The target is a RusA family crossover junction endodeoxyribonuclease from Eubacteriales: MEAKFTIPGRAIPKARPRVTRAGYAYTPRTTQQFEQLVRIAYKNQCGNFEFPKGAPLLMNIEFCFEPPKSWPKQKREKAIQRKKYPTARPDLDNLWKAVADALNGIAYNDDSQIVAVTCRKVYGEKYRSNVQIATLNY

The starting design was an 84-residue minibinder: HNEVELSKEQKNEIIEFLKELAEDRGNYTEFMFVVILGDLWVRFNATYDEDGNPKVKIEASADALTEEFLDKVIKLAKEIKERL

Here is the predicted structure of the unmutated complex.
């Protein structure tokens, strides 16, 4: 069993507990807003499909990021064209968790069903995330 | 998180597997592979330094250093490689 979908826009990592800021969170869009994009994209492309309860799952994601705007134009173009550029923030460690958490009760009963994750971060011209979820024989 | 110290043989086998899995994925700045089986987990991150040299970071739960768990990790990795 397999589901594939694409999330438009910038991926935002799952937040760790941090010092709260009073007031409006305008400058950093919240993980909650990204998780909402994940849910909308899944429903539009996969409908009401749900993996069986208790089924062991693979989550495979490609996170495409635009290179930092602070980089010179030539460096940004090389990052898109070159494979082996050093990674910038955010790290993959919490990015897949935001996707997995967003799909709880939608694609699967609980993200504890995910027993394996493969993911990568690439530079490209547009922010987007390509997601594949599949059952494992485990 | 504790960084896990693997034997030279285990480290080489896992590194070779990560290279094979990542090479099929092409142009990345960071690659990650995670296995989670209950409270046991392991995470592999492959990145590049400023000189373009590959580096791998390995992290795992405290009790992940068993042949049984690592054999399951390798078995899952082989299944995933064949599916992707």
């Amino acid at each position: 069993m397999e589901a594939k979908f694409t999330i438009p826009g910038r991926a935002i990592p799952k937040a760790r507990p941090r010092v709260t800021r009073a007031g409006y969170a305008y400058t950093p869009r919240t993980t909650q807003q990204f998780e909402q994009l994940v849910r909308i994209a899944y429903k539009n492309q996969c409908g009401n499909f749900e993996f069986p309860k208790g089924a062991p799952l693979l989550m495979n994601i490609e996170f495409c990021f635009e290179p930092p705007k602070s980089w010179p134009k030539q460096k940004r173009e090389k990052a898109i064209q070159r494979k082996k550029y050093p990674t910038a923030r955010p790290d993959l460690d919490n990015l897949w968790k935001a996707v997995a958490d967003a799909l709880n009760g939608i694609a699967y009963n609980d993200d504890s069903q995910i027993v394996a994750v493969t993911c990568r971060k690439v530079y490209g011209e547009k922010y987007r995330s390509n997601v594949q979820i599949a059952t494992l024989n485990y | 998180h504790n960084e896990v110290e693997l034997s030279k043989e285990q480290k080489n086998e896992i590194i070779e597997f990560l290279k094979e899995l990542a090479e099929d994925r092409g142009n990345y700045t960071e690659f990650m592979f995670v296995v989670i089986l209950g409270d046991l987990w392991v995470r592999f991150n492959a990145t590049y330094d400023e000189d373009g040299n590959p580096k791998v970071k390995i992290e795992a739960s405290a009790d992940a250093l068993t042949e049984e768990f690592l054999d399951k990790v390798i078995k899952l990795a082989k299944e995933i490689k064949e599916r992707l």

The site centred on the target strand running from V115 to K121, whose backbone paired with the binder's first strand and the loop before it. Target helix residues L92, D93 and W96 also met the binder, while the binder's second helix lay against target L58, N60 and the tail ending at Y138.

All structures and binding outcomes here were computed, not measured. Each variant made substitutions in the best binder so far, called the template.

The first variant was I36->P/L37->I, in the first strand. I36 touched target W96 and hydrogen-bonded to the target V115 backbone, while L37 touched target V115 and Y138. According to the structural model, the pair greatly decreased binding. No reliable placement of the binder emerged. Proline lacks a backbone amide hydrogen and may have broken the strand pairing, although its effect was not isolated.

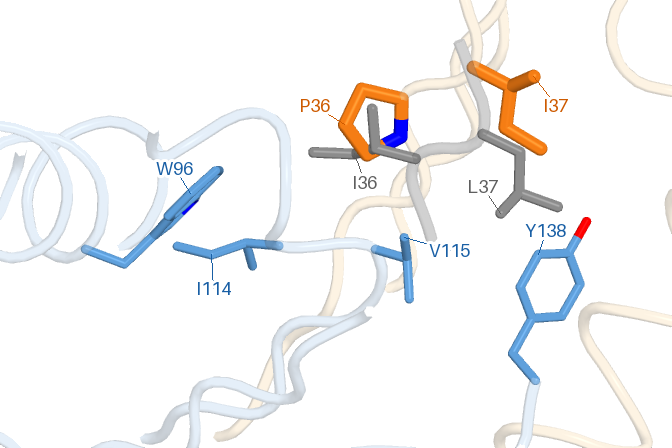
I36->P/L37->I is laid onto the template's pose near target W96, I114, V115 and Y138, with old side chains gray, new ones orange and target residues blue. The close-ups each come from a single predicted structure, whose polar contacts are dashed; some don't hold up in repeat predictions, and the text doesn't count them.

E79->Q/I80->V altered the second helix, where E79 met target L136 and N137, and I80 met target L58. The variant was expected to bind about as well as the template. These contacts survived, including a hydrogen bond to the target N137 backbone, suggesting that the negative charge was dispensable.

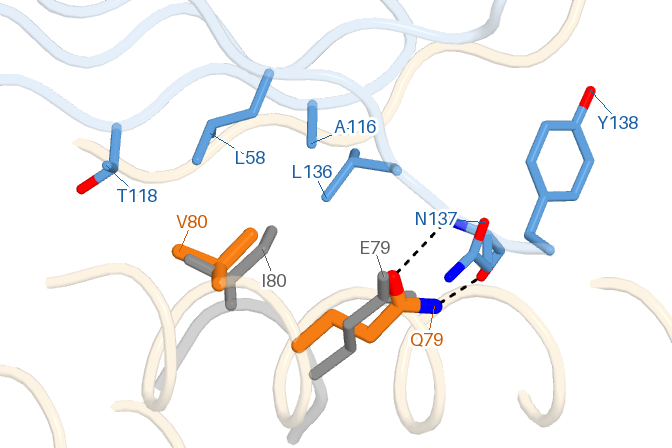
E79->Q/I80->V is shown with target L58, L136 and N137.

In V34->T/E50->Q, the valine had paired with the target V117 backbone and the loop glutamate had grazed target P86. This binder was predicted to stick about as well as the template. Both contacts remained, and binder M32 reached target V117. Threonine is branched like valine and suits a strand similarly.

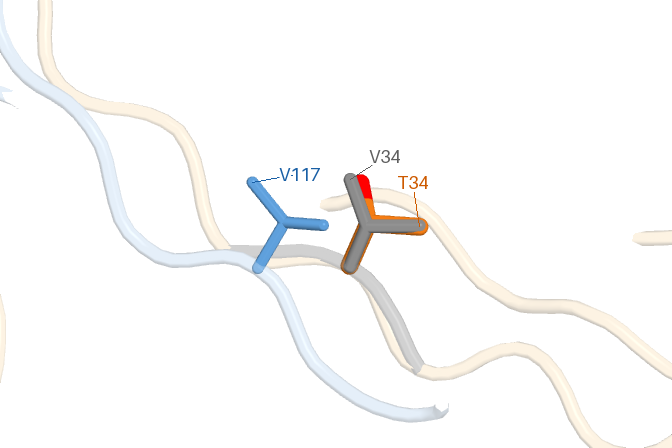
V34->T is shown with target V117.

Next came F31->L/E79->D. F31, in the first strand, lightly touched target L92 and T118 through R120, while E79 held the target's tail. Predicted binding was essentially unaffected. Leucine settled against target R120, whereas the shorter aspartate lost the hydrogen bond and only brushed target N137. The changes may have been minor or may have offset each other.

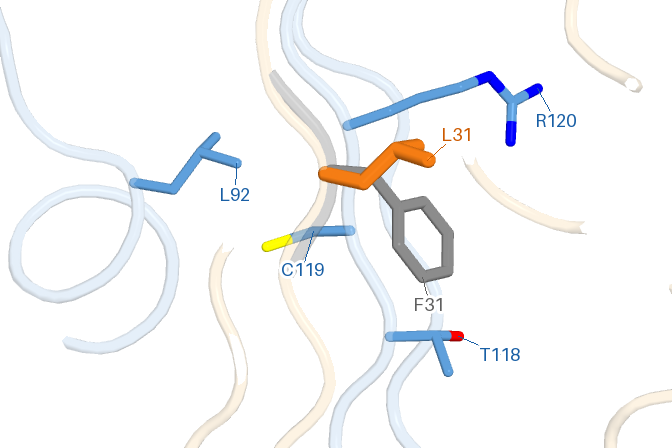
F31->L is shown with target L92, T118, C119 and R120.

V35->Y/E50->M replaced a strand valine that skimmed target V115 and A116, and the glutamate near target P86. In the model, the pair decreased binding. Neither new residue made close contact, and binder I36 and L37 lost their packing against target W96, V115 and Y138. The bulky tyrosine may have displaced its neighbours.

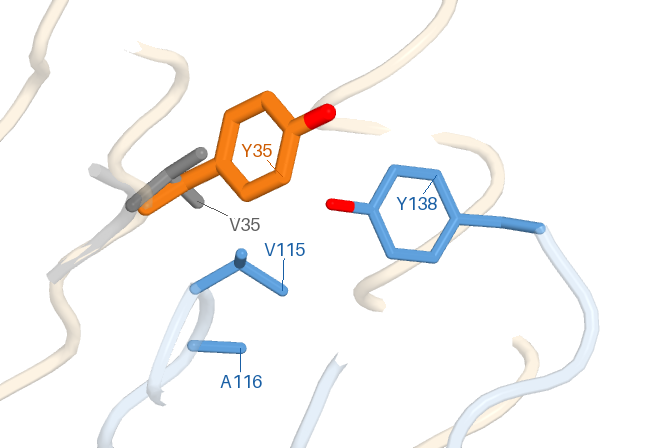
V35->Y is shown with target V115, A116 and Y138.

R25->K/E30->S changed the loop before the first strand. R25 lay against target R120. E30 touched target T87 and L92, paired with the target K121 backbone and sat near the similarly charged target D91. The variant was expected to bind about as tightly as the template. Lysine stayed against target R120, and serine kept the backbone pairing. Serine shed the charge conflict but also the packing and hydrogen bond with target L92, perhaps an even trade.

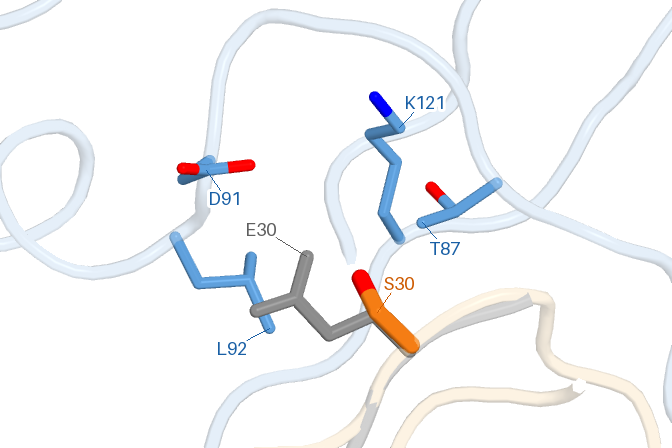
E30->S is shown with target T87, D91, L92 and K121.

In the same loop, N27->G/E30->P replaced an asparagine touching target K83 and the glutamate beside target D91. This binder was predicted to stick better than the template, and became the new template. Proline rested against target Y85 and K121 and kept the backbone pairing, while glycine grazed target Y85. Binder Y28 and T29 lost some contacts, but binder D24 gained a salt bridge to target R82 and hydrogen bonds to target Y85. Proline restricts a backbone and glycine permits unusual turns, so together they may have reshaped the loop to present D24.

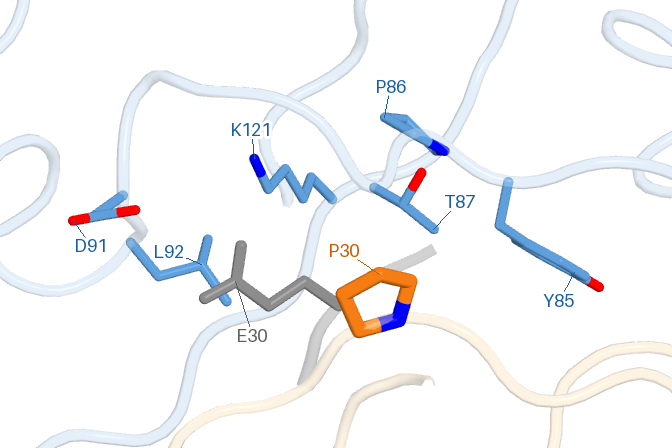
E30->P is shown with target Y85, T87, D91, L92 and K121.

E23->K/V34->L was then examined. The loop residue E23 scarcely reached target R120, and V34 paired with the target V117 backbone. Computed binding was about the same. Lysine remained peripheral, and leucine added packing against target W96 and V117. Binder I36 lost its contact with that tryptophan, so one hydrophobic contact may simply have replaced another.

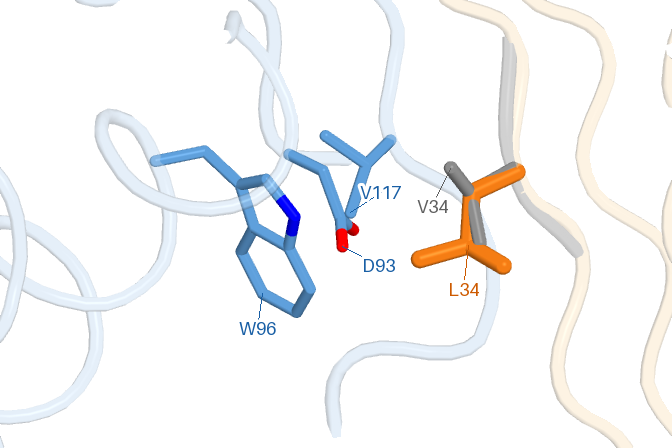
V34->L is shown with target D93, W96 and V117.

P30->E/R43->F replaced the proline against target Y85 and K121, and a second-strand arginine salt-bridged to target D93. According to the model, binding fell sharply. Glutamate formed a salt bridge with target K121 but lost the backbone pairing, and binder D24 released target R82 and Y85. Phenylalanine touched target D93 but could not complement its charge. Both substitutions plausibly contributed.

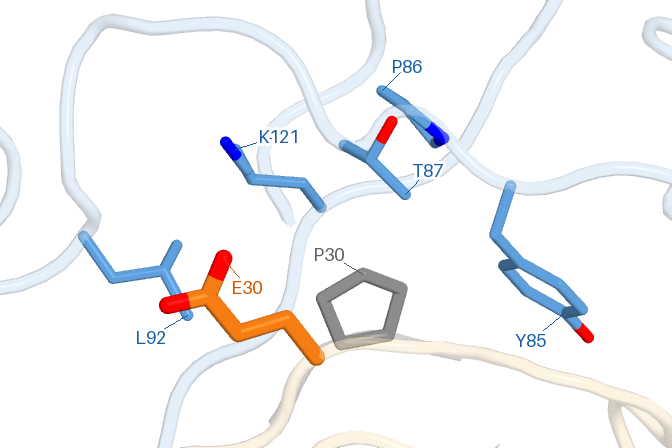
P30->E is shown with target Y85, L92 and K121.

In F33->Y/E79->R, the strand phenylalanine had rested on target T118 and the glutamate on target L136 and N137. The variant was expected to bind less tightly than the template. Tyrosine still met target T118, and arginine touched target L136 and hydrogen-bonded to target N137. Binder R83 gained a hydrogen bond to target M1, while binder T29 lost one to target K121. These exchanges did not clearly explain the decline.

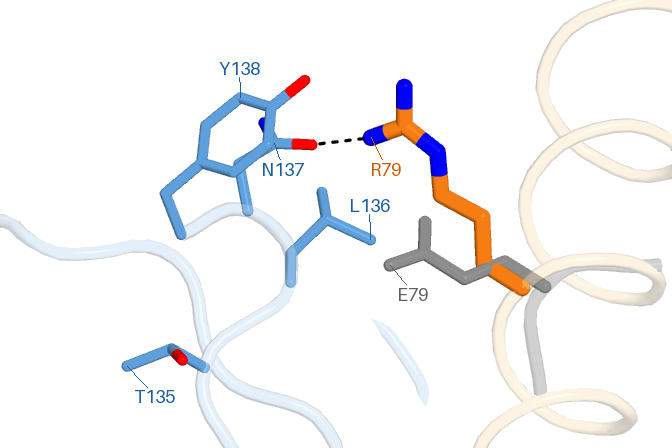
E79->R is shown with target T135, L136, N137 and Y138.

Y28->P/P30->E moved the loop's proline. Y28 had grazed target Y85, and P30 had lain against target Y85 and K121. This binder was predicted to stick worse than the template. The new proline met target Y85, and glutamate made both a backbone hydrogen bond and a salt bridge with target K121. Yet binder D24 again lost its partners, suggesting that the exact placement of proline mattered.

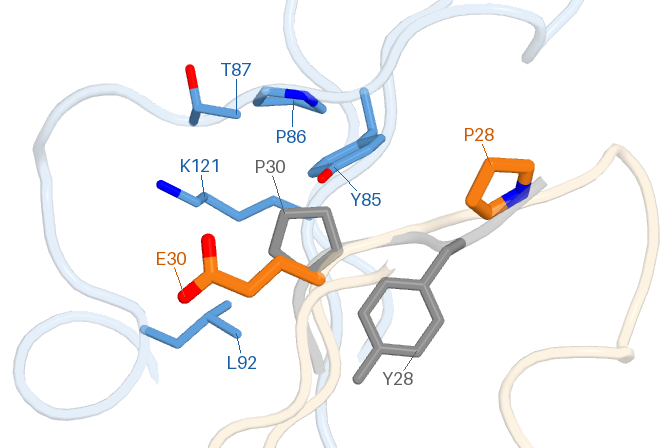
Y28->P/P30->E is shown with target Y85, P86, L92 and K121.

With R25->Y/E79->L, the arginine now lying against target R82 was replaced, along with the glutamate hydrogen-bonded to target N137. Predicted binding was greatly diminished. Tyrosine moved to target R120, and binder D24 lost target R82 and Y85. Leucine touched target L58 and L136, but its side chain could not hydrogen-bond. Added packing apparently did not repay the lost polar contacts.

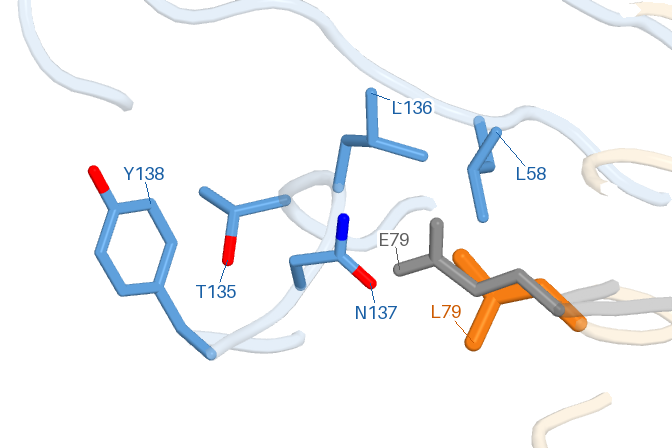
E79->L is shown with target L58, L136 and N137.

L21->F/F33->T changed a first-helix leucine that brushed target T118 and R120, and the phenylalanine on target T118. In the model, the pair greatly decreased binding. The new ring reached target T118, but the small threonine made little contact. Binder T29 lost its hydrogen bond to target K121, and binder I36 left target W96. A ring supplied from the helix seemingly could not replace one on the strand.

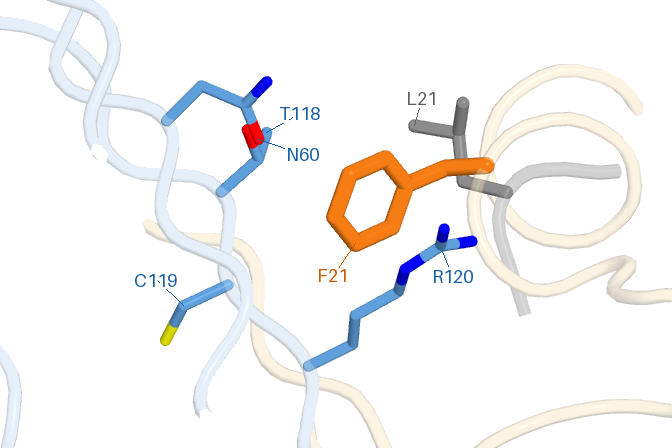
L21->F is shown with target N60, T118, C119 and R120.

F33->I/E79->D again changed the residues facing target T118 and the target's tail. The variant was expected to bind far less tightly than the template. Both replacements kept the old contacts, leaving no obvious explanation. Since aspartate at binder position 79 had been tolerated in an earlier pair, loss of the aromatic ring was the likelier cause.

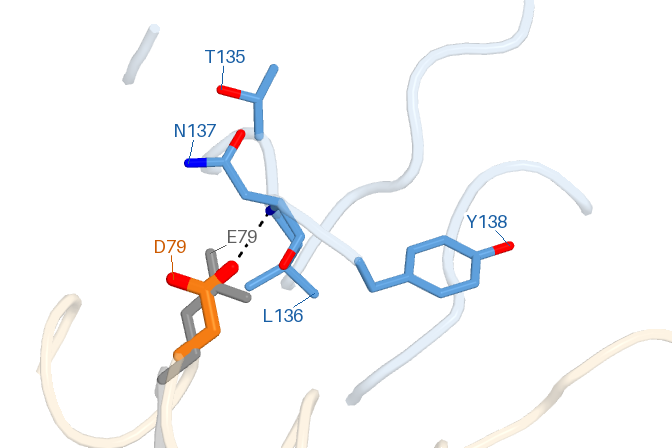
E79->D is shown with target T135, L136, N137 and Y138.

In R25->L/L84->F, the arginine had touched target R82 and the terminal leucine target N60. This binder was predicted to stick worse than the template. Phenylalanine spread across target L58, N60 and Q132 through A134, but L25 made only glancing contacts and binder D24 lost target R82 and Y85. As with tyrosine, a hydrophobic residue at position 25 may have rearranged the loop.

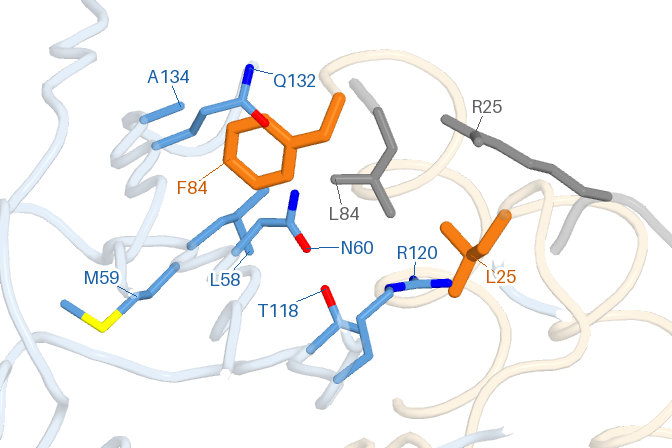
R25->L/L84->F is shown with target L58, N60, R120, Q132 and A134.

G27->N/Y28->F changed two loop residues that lightly touched target Y85. Computed binding was essentially unaffected. Asparagine lay against target Y85 and hydrogen-bonded to the target R82 backbone, phenylalanine stayed peripheral, and binder M32 lost target W96. Tolerance of the restored asparagine suggested that proline had mattered more than glycine in the earlier gain.

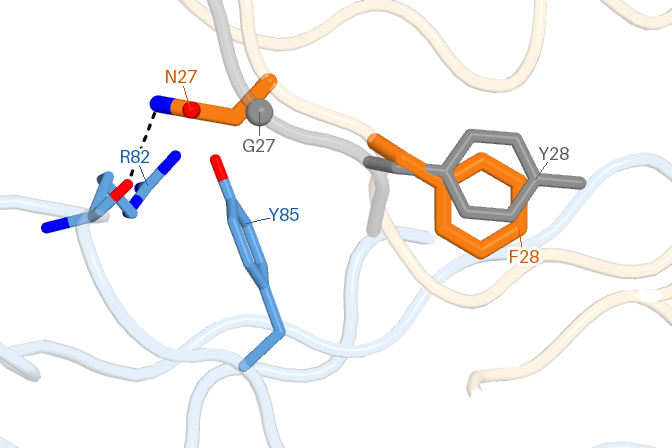
G27->N/Y28->F is shown with target R82 and Y85.

F31->V/V34->S altered the first strand, where F31 now lay across target T118, C119 and R120, and V34 paired with target V117. According to the model, the pair increased binding, and this variant became the template. Valine touched target R120, and serine kept the backbone pairing. In the binder's first helix, F17 reached target T118 and the L21 backbone hydrogen-bonded to target R120. Removing the ring may have let that helix settle closer, even though binder D24 approached the similarly charged target E62. Neither substitution was tested alone.

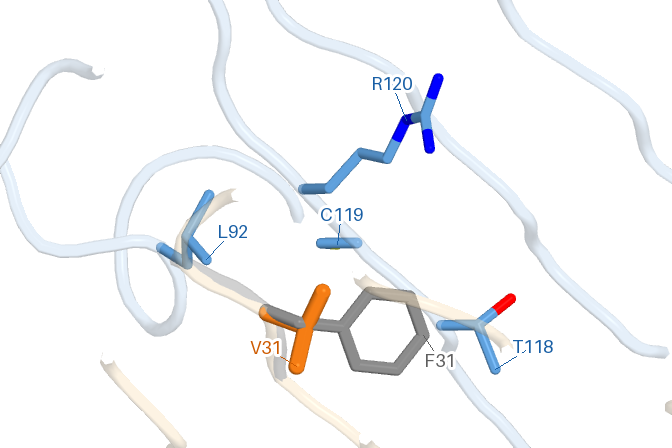
F31->V is shown with target L92, T118, C119 and R120.

In S34->M/I36->V, the old residues had paired with target V117 and V115, and the isoleucine also touched target W96. The variant was expected to bind about as well as the template. Both backbone bonds persisted, and methionine took over the tryptophan contact, which apparently could come from either position.

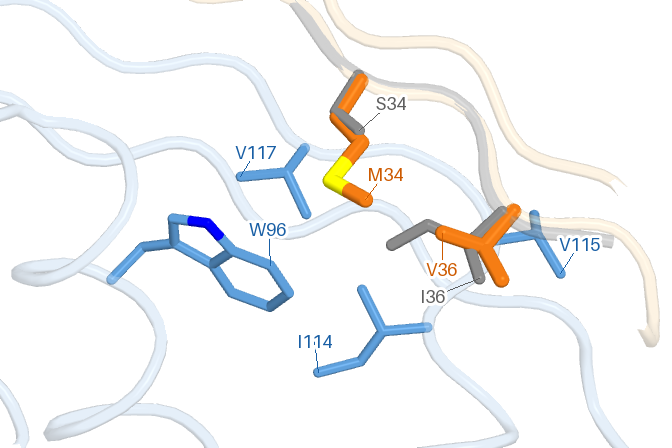
S34->M/I36->V is shown with target W96, I114, V115 and V117.

F17->Y/P30->L replaced the helix ring on target T118 and the proline against target Y85 and K121. This binder was predicted to stick far worse than the template. Tyrosine kept its contact, while leucine stayed paired with target K121 but exchanged target Y85 for L92. The backbones of binder L21 and E23 lost their hydrogen bonds to target R120. A loosened loop would fit the other losses of P30, though the added hydroxyl could also have contributed.

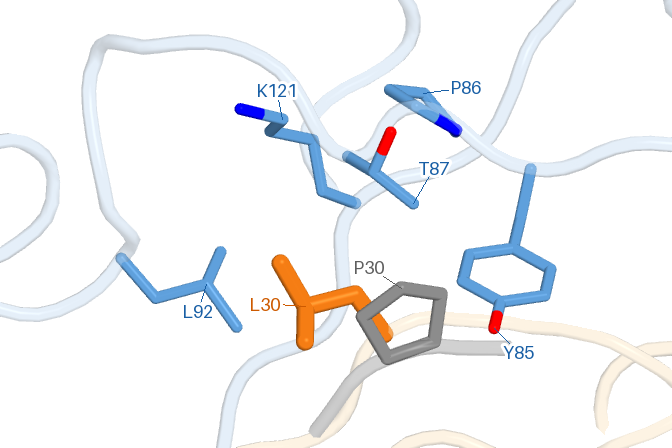
P30->L is shown with target Y85, P86, T87, L92 and K121.

The best design carried N27->G/E30->P/F31->V/V34->S and was predicted to bind far better than the start: HNEVELSKEQKNEIIEFLKELAEDRGGYTPVMFSVILGDLWVRFNATYDEDGNPKVKIEASADALTEEFLDKVIKLAKEIKERL

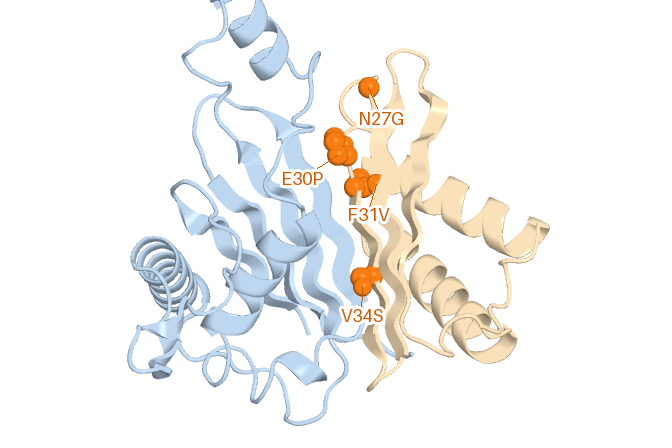
The final complex is shown with the target pale blue, the binder pale orange and side chains that differ from the start as orange spheres.

Overall, the predictions favored a binder that paired its backbone at positions 30, 32, 34 and 36 with target K121, C119, V117 and V115. Along that strand they favored phenylalanine at 33 against target T118, and the smaller V31 and S34 as a pair, though position 34 accepted varied side chains. Hydrophobic binder residues M32, I36 and L37 covered target L92, W96, V115 and Y138. In the binder's loop, the predictions favored proline at 30 and arginine at 25, with the acidic D24 engaging target R82 and Y85. The best design also kept the positive R43 opposite target D93 and a polar residue at 79 against the target's tail.

The changes to avoid, each seen only alongside another substitution, were proline at binder position 36, a bulky ring at 35, hydrophobic residues at 25, and replacement of P30 or F33. Extra packing elsewhere did not rescue predicted binding when the loop lost its polar contacts.